The target is a bacterial transcriptional regulator of the GntR family.

Target sequence: MPFYRQIVDQIAALVRTGQLRAGDQLPSYRDLAGQVLVSLITVRRAYAELQSAGLVVRKQGRGTFVADTVTTASRAALRKQGKAALRAALDQARGLGLSAQELAPIVRALLTELENEQ

Starting nanobody, numbered sequentially along the chain: QVQLVESGGGLVQAGGSLRLSCTASGRTSNIVTSAWFRQAPGKERDRVSAIDLAGGSPWYHDSVKGRFTISRDNAKNTVYLQMNSLKPEDTAVYYCAALVHERGGKIKFKYYWGQGTQVTVSS

The predicted pose of the binder on its target:
């Protein structure tokens, strides 16, 4: 896998998870190259791929921004992946002898903790 | 804001193996990519391998493909570099690096670095 693909995939993941929001400004080509320690050519290719995928837009004279029309088109995939991860953890807890009835309040408490860790 | 601690370096004969470890602490939730770099005397620091947070396909420099394996234990915030079939050309200081995204007024990315661990491969 070419290295510019890791850059594309990481920025795309940040957009899909909401860590980068519509309208957020990404670094300039030169700034990102210095920040990530790659060539300008690598950054140009990564940003072109993100633009072709509809994840970012270049606003001439103003920079590169997360696209306003960014969809969570991969939301179904993220939900499936998250469900699989949670199922594996629940299966492990069931292997310890915890019933679904016992697990329900534990999961609820954990979700509350995650919400408060902002 | 992110601190990285490497271990596992040392002296080994050609053909041998070493496993490097890098444990992250601090604001680790913002780490996007973990990587290993190396710097031989008189050379620039070069990226050796990188792995993303989701454990997708790792990247390897061509000079180490098939010999080095990067892996991540998310529960321990630790990244490993398994180095097999070591050659004298692998002699370098190895640096653990974490690429972090930081929010301010604008989005930016920054590498945090470990102190480095010496790997010496004798013939």
């Amino acid at each position: 896998m070419p290295f510019y693909r890791q850059i594309v995939d990481q920025i795309a993941a940040l957009v899909r998870t909401g860590q980068l929001r519509a309208g957020d400004q990404l670094p300039s080509y030169r700034d990102l190259a210095g920040q990530v320690l790659v060539s300008l050519i690598t950054v140009r290719r990564a940003y072109a791929e993100l633009q072709s995928a509809g994840l970012v837009v270049r606003k001439q004279g103003r920079g590169t921004f997360v696209a306003d029309t960014v969809t969570t088109a991969s939301r179904a995939a993220l939900r499936k992946q998250g469900k699989a991860a949670l199922r594996a953890a629940l299966d492990q807890a069931r292997g310890l002898g915890l019933s679904a009835q016992e697990l329900a309040p534990i999961v609820r408490a954990l979700l509350t903790e995650l919400e408060n860790e902002q | 804001q992110v601190q990285l601690v490497e271990s596992g370096g040392g002296l080994v004969q050609a053909g041998g193996s070493l496993r490097l470890s890098c444990t992250a602490s601090g604001r680790t939730s913002n780490i996007v990519t973990s990587a290993w770099f190396r710097q031989a005397p008189g050379k620039e620091r070069d990226r050796v391998s990188a792995i993303d947070l989701a454990g997708g396909s790792p990247w390897y420099h061509d000079s180490v493909k098939g010999r080095f394996t990067i892996s991540r234990d998310n529960a321990k915030n630790t990244v490993y570099l398994q180095m097999n079939s070591l050659k004298p050309e692998d002699t370098a200081v190895y640096y653990c690096a974490a690429l972090v995204h930081e929010r301010g007024g604008k989005i930016k990315f920054k590498y945090y670095w470990g102190q480095g661990t010496q790997v010496t491969v004798s013939s």

All structures and effects on binding here are computed estimates, not measurements.

## Design 1

Problem: Does I to R at nanobody position 107 favour or disfavour binding?

Solution: It strongly disfavours predicted binding. In CDR3, I107 packs against target L20 and D24 and forms a backbone hydrogen bond with Q25. With arginine, no reliable pose emerges, perhaps because a long, charged chain suits the leucine poorly.

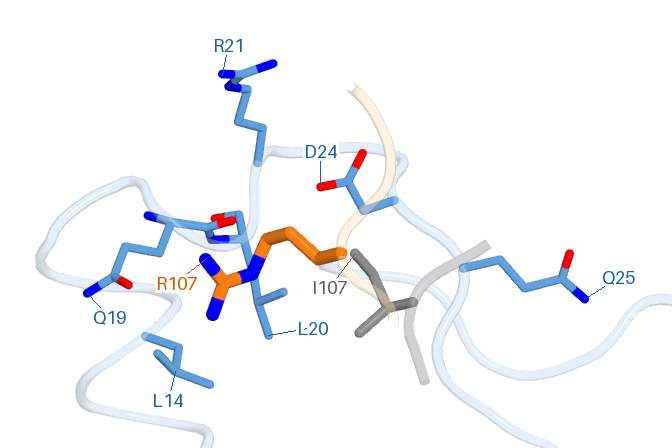
I to R at 107, overlaid on the baseline pose, with the old side chain gray, the new orange, and target residues including L20, D24 and Q25 blue. Each close-up shows one of several predicted models, with close polar atoms joined by dashes; some don't hold up in repeat predictions, and the text doesn't count them.

## Design 2

Problem: Imagine instead I to V at position 107. How does affinity compare with the baseline?

Solution: Predicted affinity is roughly unchanged. Valine preserves the contacts and also packs against target Q25 and L26, so a smaller branched hydrophobe apparently suffices. The baseline keeps isoleucine.

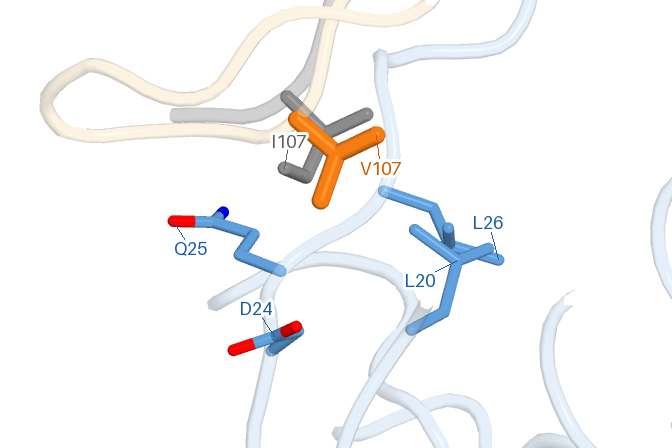
I to V at 107, beside target L20, D24, Q25 and L26.

## Design 3

Problem: Are W to L at position 59, L to W at 99 and K to T at 108 together an improvement?

Solution: No, they are a large predicted step backward. Originally, W59 in CDR2 packs on target F3, while in CDR3 L99 meets target V36 and K108 grazes Q35. The complex becomes uncertain. Lost aromatic packing or crowding could be responsible, but no mutation is isolated.

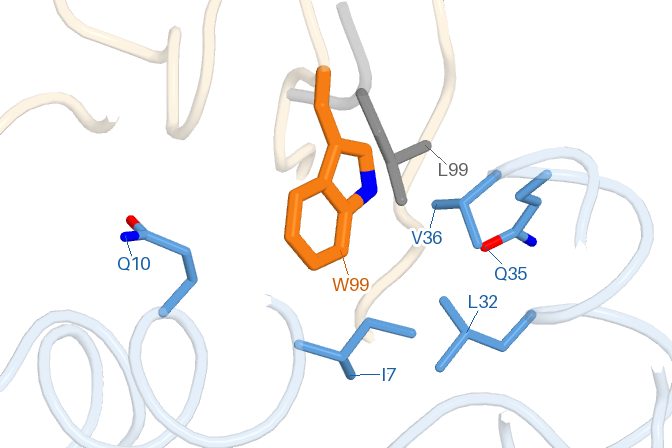
L to W at 99, near target Q35 and V36.

## Design 4

Problem: Is binding diminished by F to S at position 109?

Solution: Yes, sharply, in the prediction. F109 in CDR3 rests against target L14, P27 and L32, and its backbone hydrogen-bonds to Q35. Serine gives no dependable pose, probably because it leaves this hydrophobic patch unfilled.

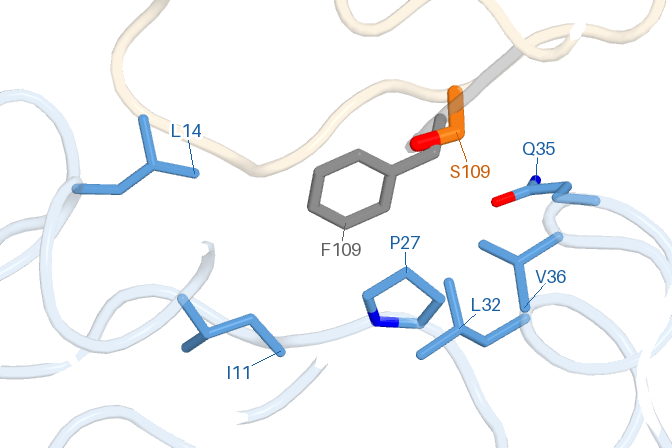
F to S at 109, near target L14, P27 and L32.

## Design 5

Problem: What do P to V at position 58, H to D at 101 and F to M at 109 do for binding?

Solution: They heavily disfavour modelled binding. Before mutation, P58 in CDR2 only brushes target Q6, and H101 in CDR3 packs on target L14 and Q19. Adding charge there while removing the ring at 109 may explain why no convincing pose remains.

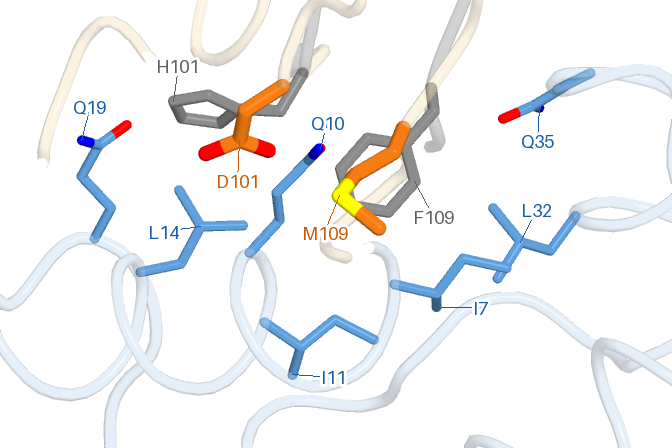
F to M at 109 and H to D at 101, near target L14, Q19 and L32.

## Design 6

Problem: Suppose we make D to N at position 52, L to Y at 99 and Y to V at 111. How does affinity compare?

Solution: Expected affinity is far lower. In the baseline, D52 in CDR2 lies against target Q10, while L99 and Y111 in CDR3 share target V36, with Y111 also reaching L37. The variant has no trustworthy pose, and we cannot apportion the blame.

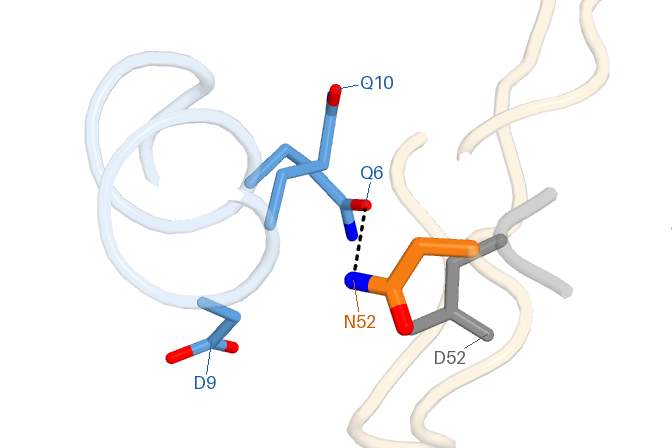
D to N at 52, near target Q6, D9 and Q10.

## Design 7

Problem: Do T to S at position 33, R to I at 103 and F to T at 109 improve on the baseline?

Solution: No, predicted binding is much worse. T33 in CDR1 hardly reaches target Q6 and Q10, but R103 in CDR3 forms a salt bridge with target D24 and hydrogen-bonds to Q19's backbone. Isoleucine can do neither, and losing the ring at 109 may further unsettle the now uncertain pose.

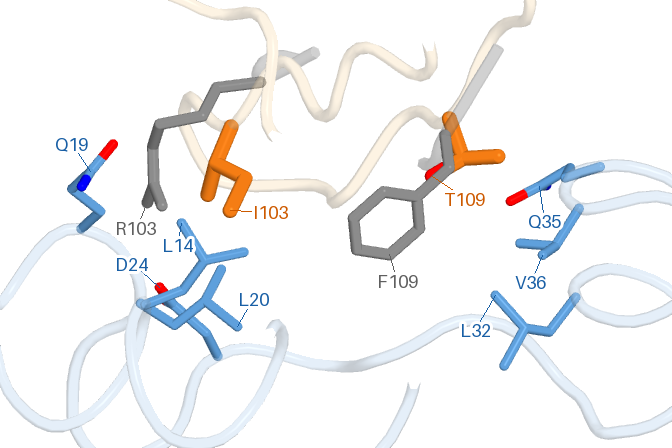
F to T at 109 and R to I at 103, overlaid on the baseline pose near target L14, D24 and L32.

## Design 8

Problem: Does F to W at position 109 diminish binding?

Solution: Yes, the computed loss is large. Tryptophan is aromatic too, yet yields no secure pose. The site formed by target L14, P27 and L32 seems to select for size and shape.

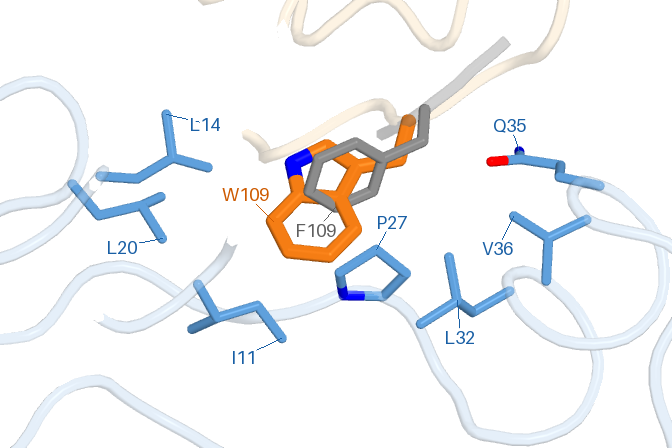
F to W at 109, among target L14, P27 and L32.

## Design 9

Problem: Does T to Y at position 33 favour or disfavour binding?

Solution: It favours predicted binding. Where threonine only skims target Q6 and Q10, tyrosine reaches target F3, plausibly adding useful aromatic packing. Nanobody Y111 also gains a hydrogen bond to target V36's backbone. This becomes the baseline.

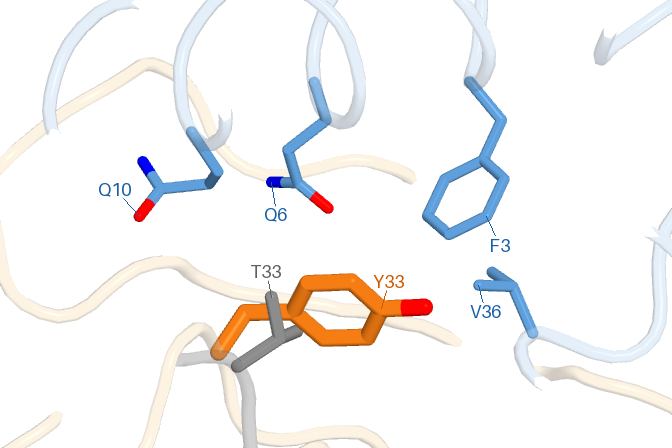
T to Y at 33, near target F3, Q6 and Q10.

## Design 10

Problem: Imagine changing only Y to V at position 111. How does affinity compare?

Solution: Predicted affinity is much lower. Y111 packs on target V36 and L37 and hydrogen-bonds to V36's backbone. Valine lacks both ring and hydroxyl, which may be why the pose becomes unreliable.

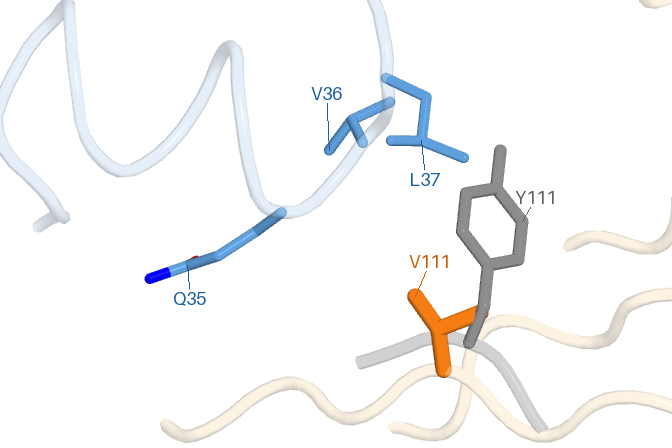
Y to V at 111, overlaid on the baseline pose near target V36 and L37.

## Design 11

Problem: Is L to T at position 99 an improvement?

Solution: No, it is a major predicted setback. Leucine packs on target V36, while threonine leaves the docking uncertain. A shorter, more polar side chain probably covers that valine poorly.

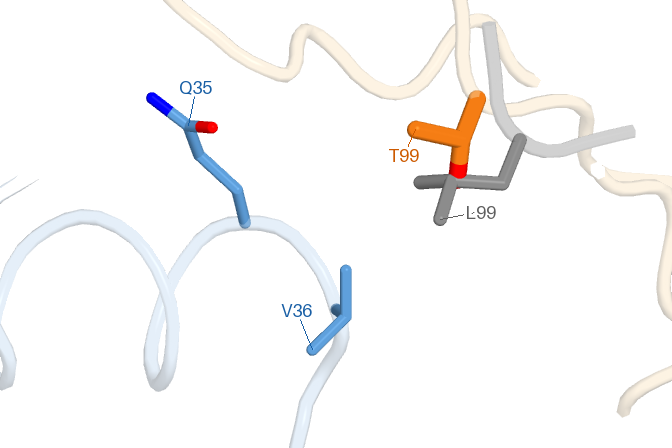
L to T at 99, near target Q35 and V36.

## Design 12

Problem: With Y33 in the baseline, is binding diminished by I to R at position 107?

Solution: Yes, greatly, by prediction. Isoleucine here packs on target L20, D24 and Q25, and arginine again gives no credible pose. Nearby D24 apparently cannot compensate for the lost hydrophobic fit.

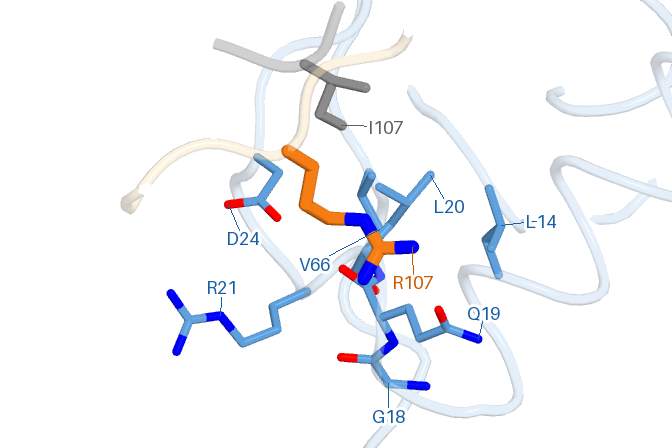
I to R at 107, overlaid on the baseline pose near target L20, R21 and D24.

## Design 13

Problem: Does F to Y at position 109 favour or disfavour binding?

Solution: It strongly disfavours modelled binding. Tyrosine retains target L32 and the backbone bond to Q35, but trades L14 and P27 for V36. Nanobody R103 and I107 gain contacts, while A50 and D52 lose theirs with target Q6 and Q10. The hydroxyl seemingly fits poorly and shifts the interface.

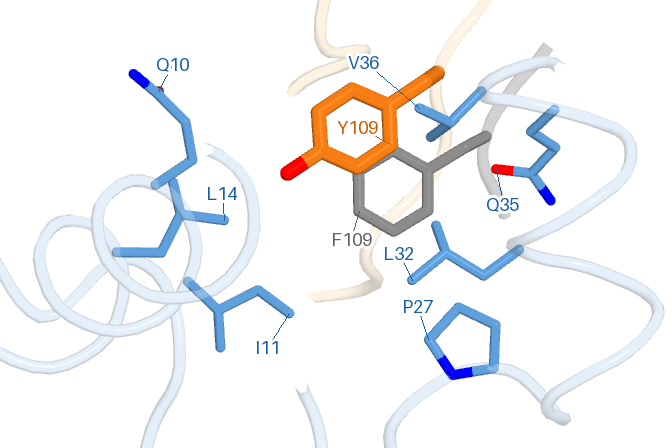
F to Y at 109, near target L14, P27, L32 and V36.

## Design 14

Problem: Consider L to A at position 99, R to V at 103 and Y to R at 111. How does affinity compare?

Solution: Expected affinity falls steeply, and no firm pose survives. In this baseline R103 merely sits near the like-charged target R21. The other mutations replace side chains covering target V36 and L37, a likelier but unproven cause.

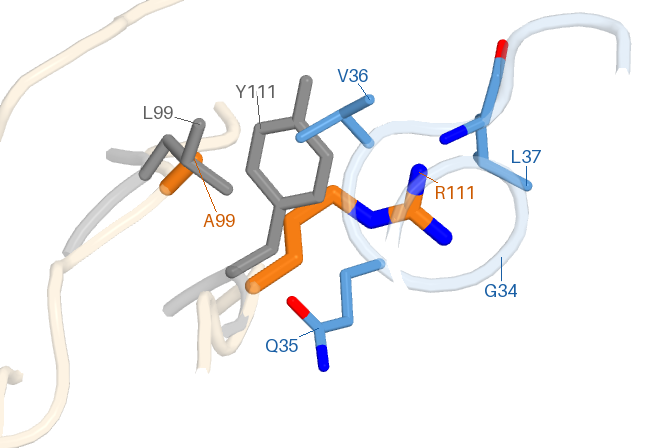
Y to R at 111 and L to A at 99, near target V36 and L37.

## Design 15

Problem: Is A to N at position 54 an improvement?

Solution: Yes, it is a predicted improvement. This CDR2 alanine scarcely meets target Q10, and asparagine makes no lasting contact. Nanobody H101 gains a hydrogen bond to target Q19, while A50 loses its bond to Q6 and F109 its packing on L14. These contacts do not explain the gain. N54 joins Y33 in the baseline.

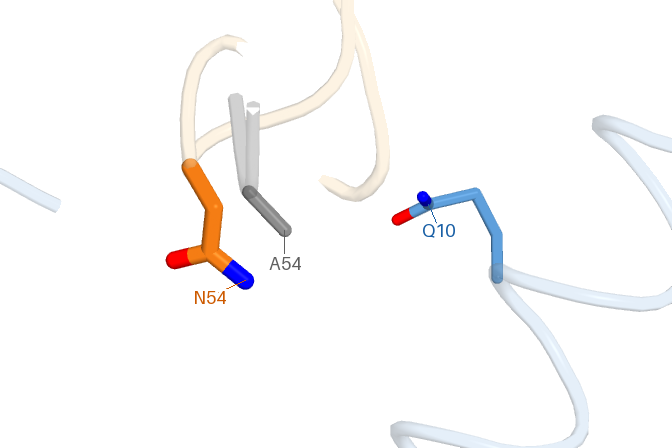
A to N at 54, near target Q10.

## Design 16

Problem: Is binding diminished by Y to R at position 111 alone?

Solution: Yes, severely, in the model. Arginine can donate hydrogen bonds, yet gives no reliable pose. As with valine, the likely loss is tyrosine's ring against target V36 and L37.

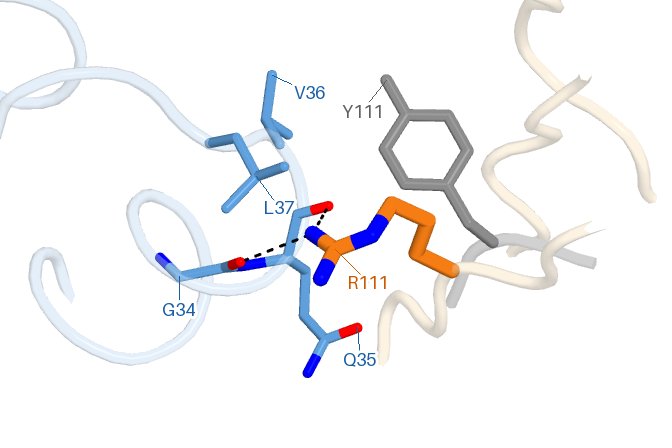
Y to R at 111, near target Q35, V36 and L37.

## Design 17

Problem: Do Y to S at position 33, D to N at 52 and H to Y at 101 favour or disfavour binding?

Solution: Together they favour predicted binding. S33 gives up target F3 to pack against and hydrogen-bond with Q10. N52 keeps aspartate's contacts with Q10 and bonds to target Q6's backbone, which its amide donor permits. Y101 keeps target L14 and swaps a bond to Q19 for packing on L20.

Nanobody N54 now touches target A13, and S57 and W59 engage Q6, though Y111 loses its bond to V36. No single mutation can claim the gain, and all three are retained.

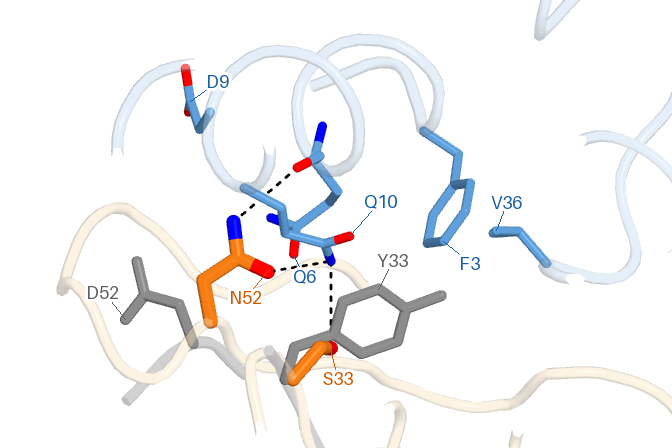
D to N at 52 and Y to S at 33, near target F3, Q6 and Q10.

## What the predictions favour

The best design carries S33, N52, N54 and Y101, and its predicted binding far exceeds the starting nanobody's.

Final sequence: QVQLVESGGGLVQAGGSLRLSCTASGRTSNIVSSAWFRQAPGKERDRVSAINLNGGSPWYHDSVKGRFTISRDNAKNTVYLQMNSLKPEDTAVYYCAALVYERGGKIKFKYYWGQGTQVTVSS

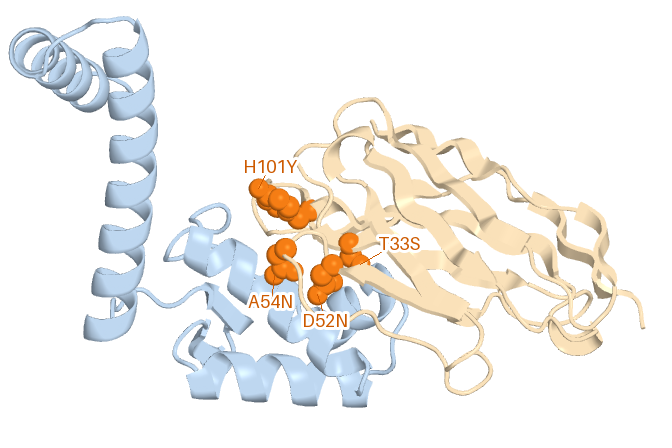
The final complex, with the target pale blue, the nanobody pale orange and side chains differing from the start as orange spheres.

The predictions favour closely fitted hydrophobic side chains in CDR3: phenylalanine at 109 against target L14, P27 and L32, isoleucine or valine at 107 against L20, and leucine at 99 with tyrosine at 111 over the V36 and L37 patch. They disfavour arginine at 107, valine or arginine at 111, threonine at 99, and smaller, larger or more polar replacements at 109.

Around target Q6 and Q10, they favour neutral hydrogen-bonding residues at 33 and 52, combined with tyrosine at 101 against L14 and L20. Asparagine at 54 helps for unclear reasons. Nanobody W59 on target F3, R103 pairing with D24, and framework F37, R47 and W113 around L37 also support the modelled interface, though none is tested alone.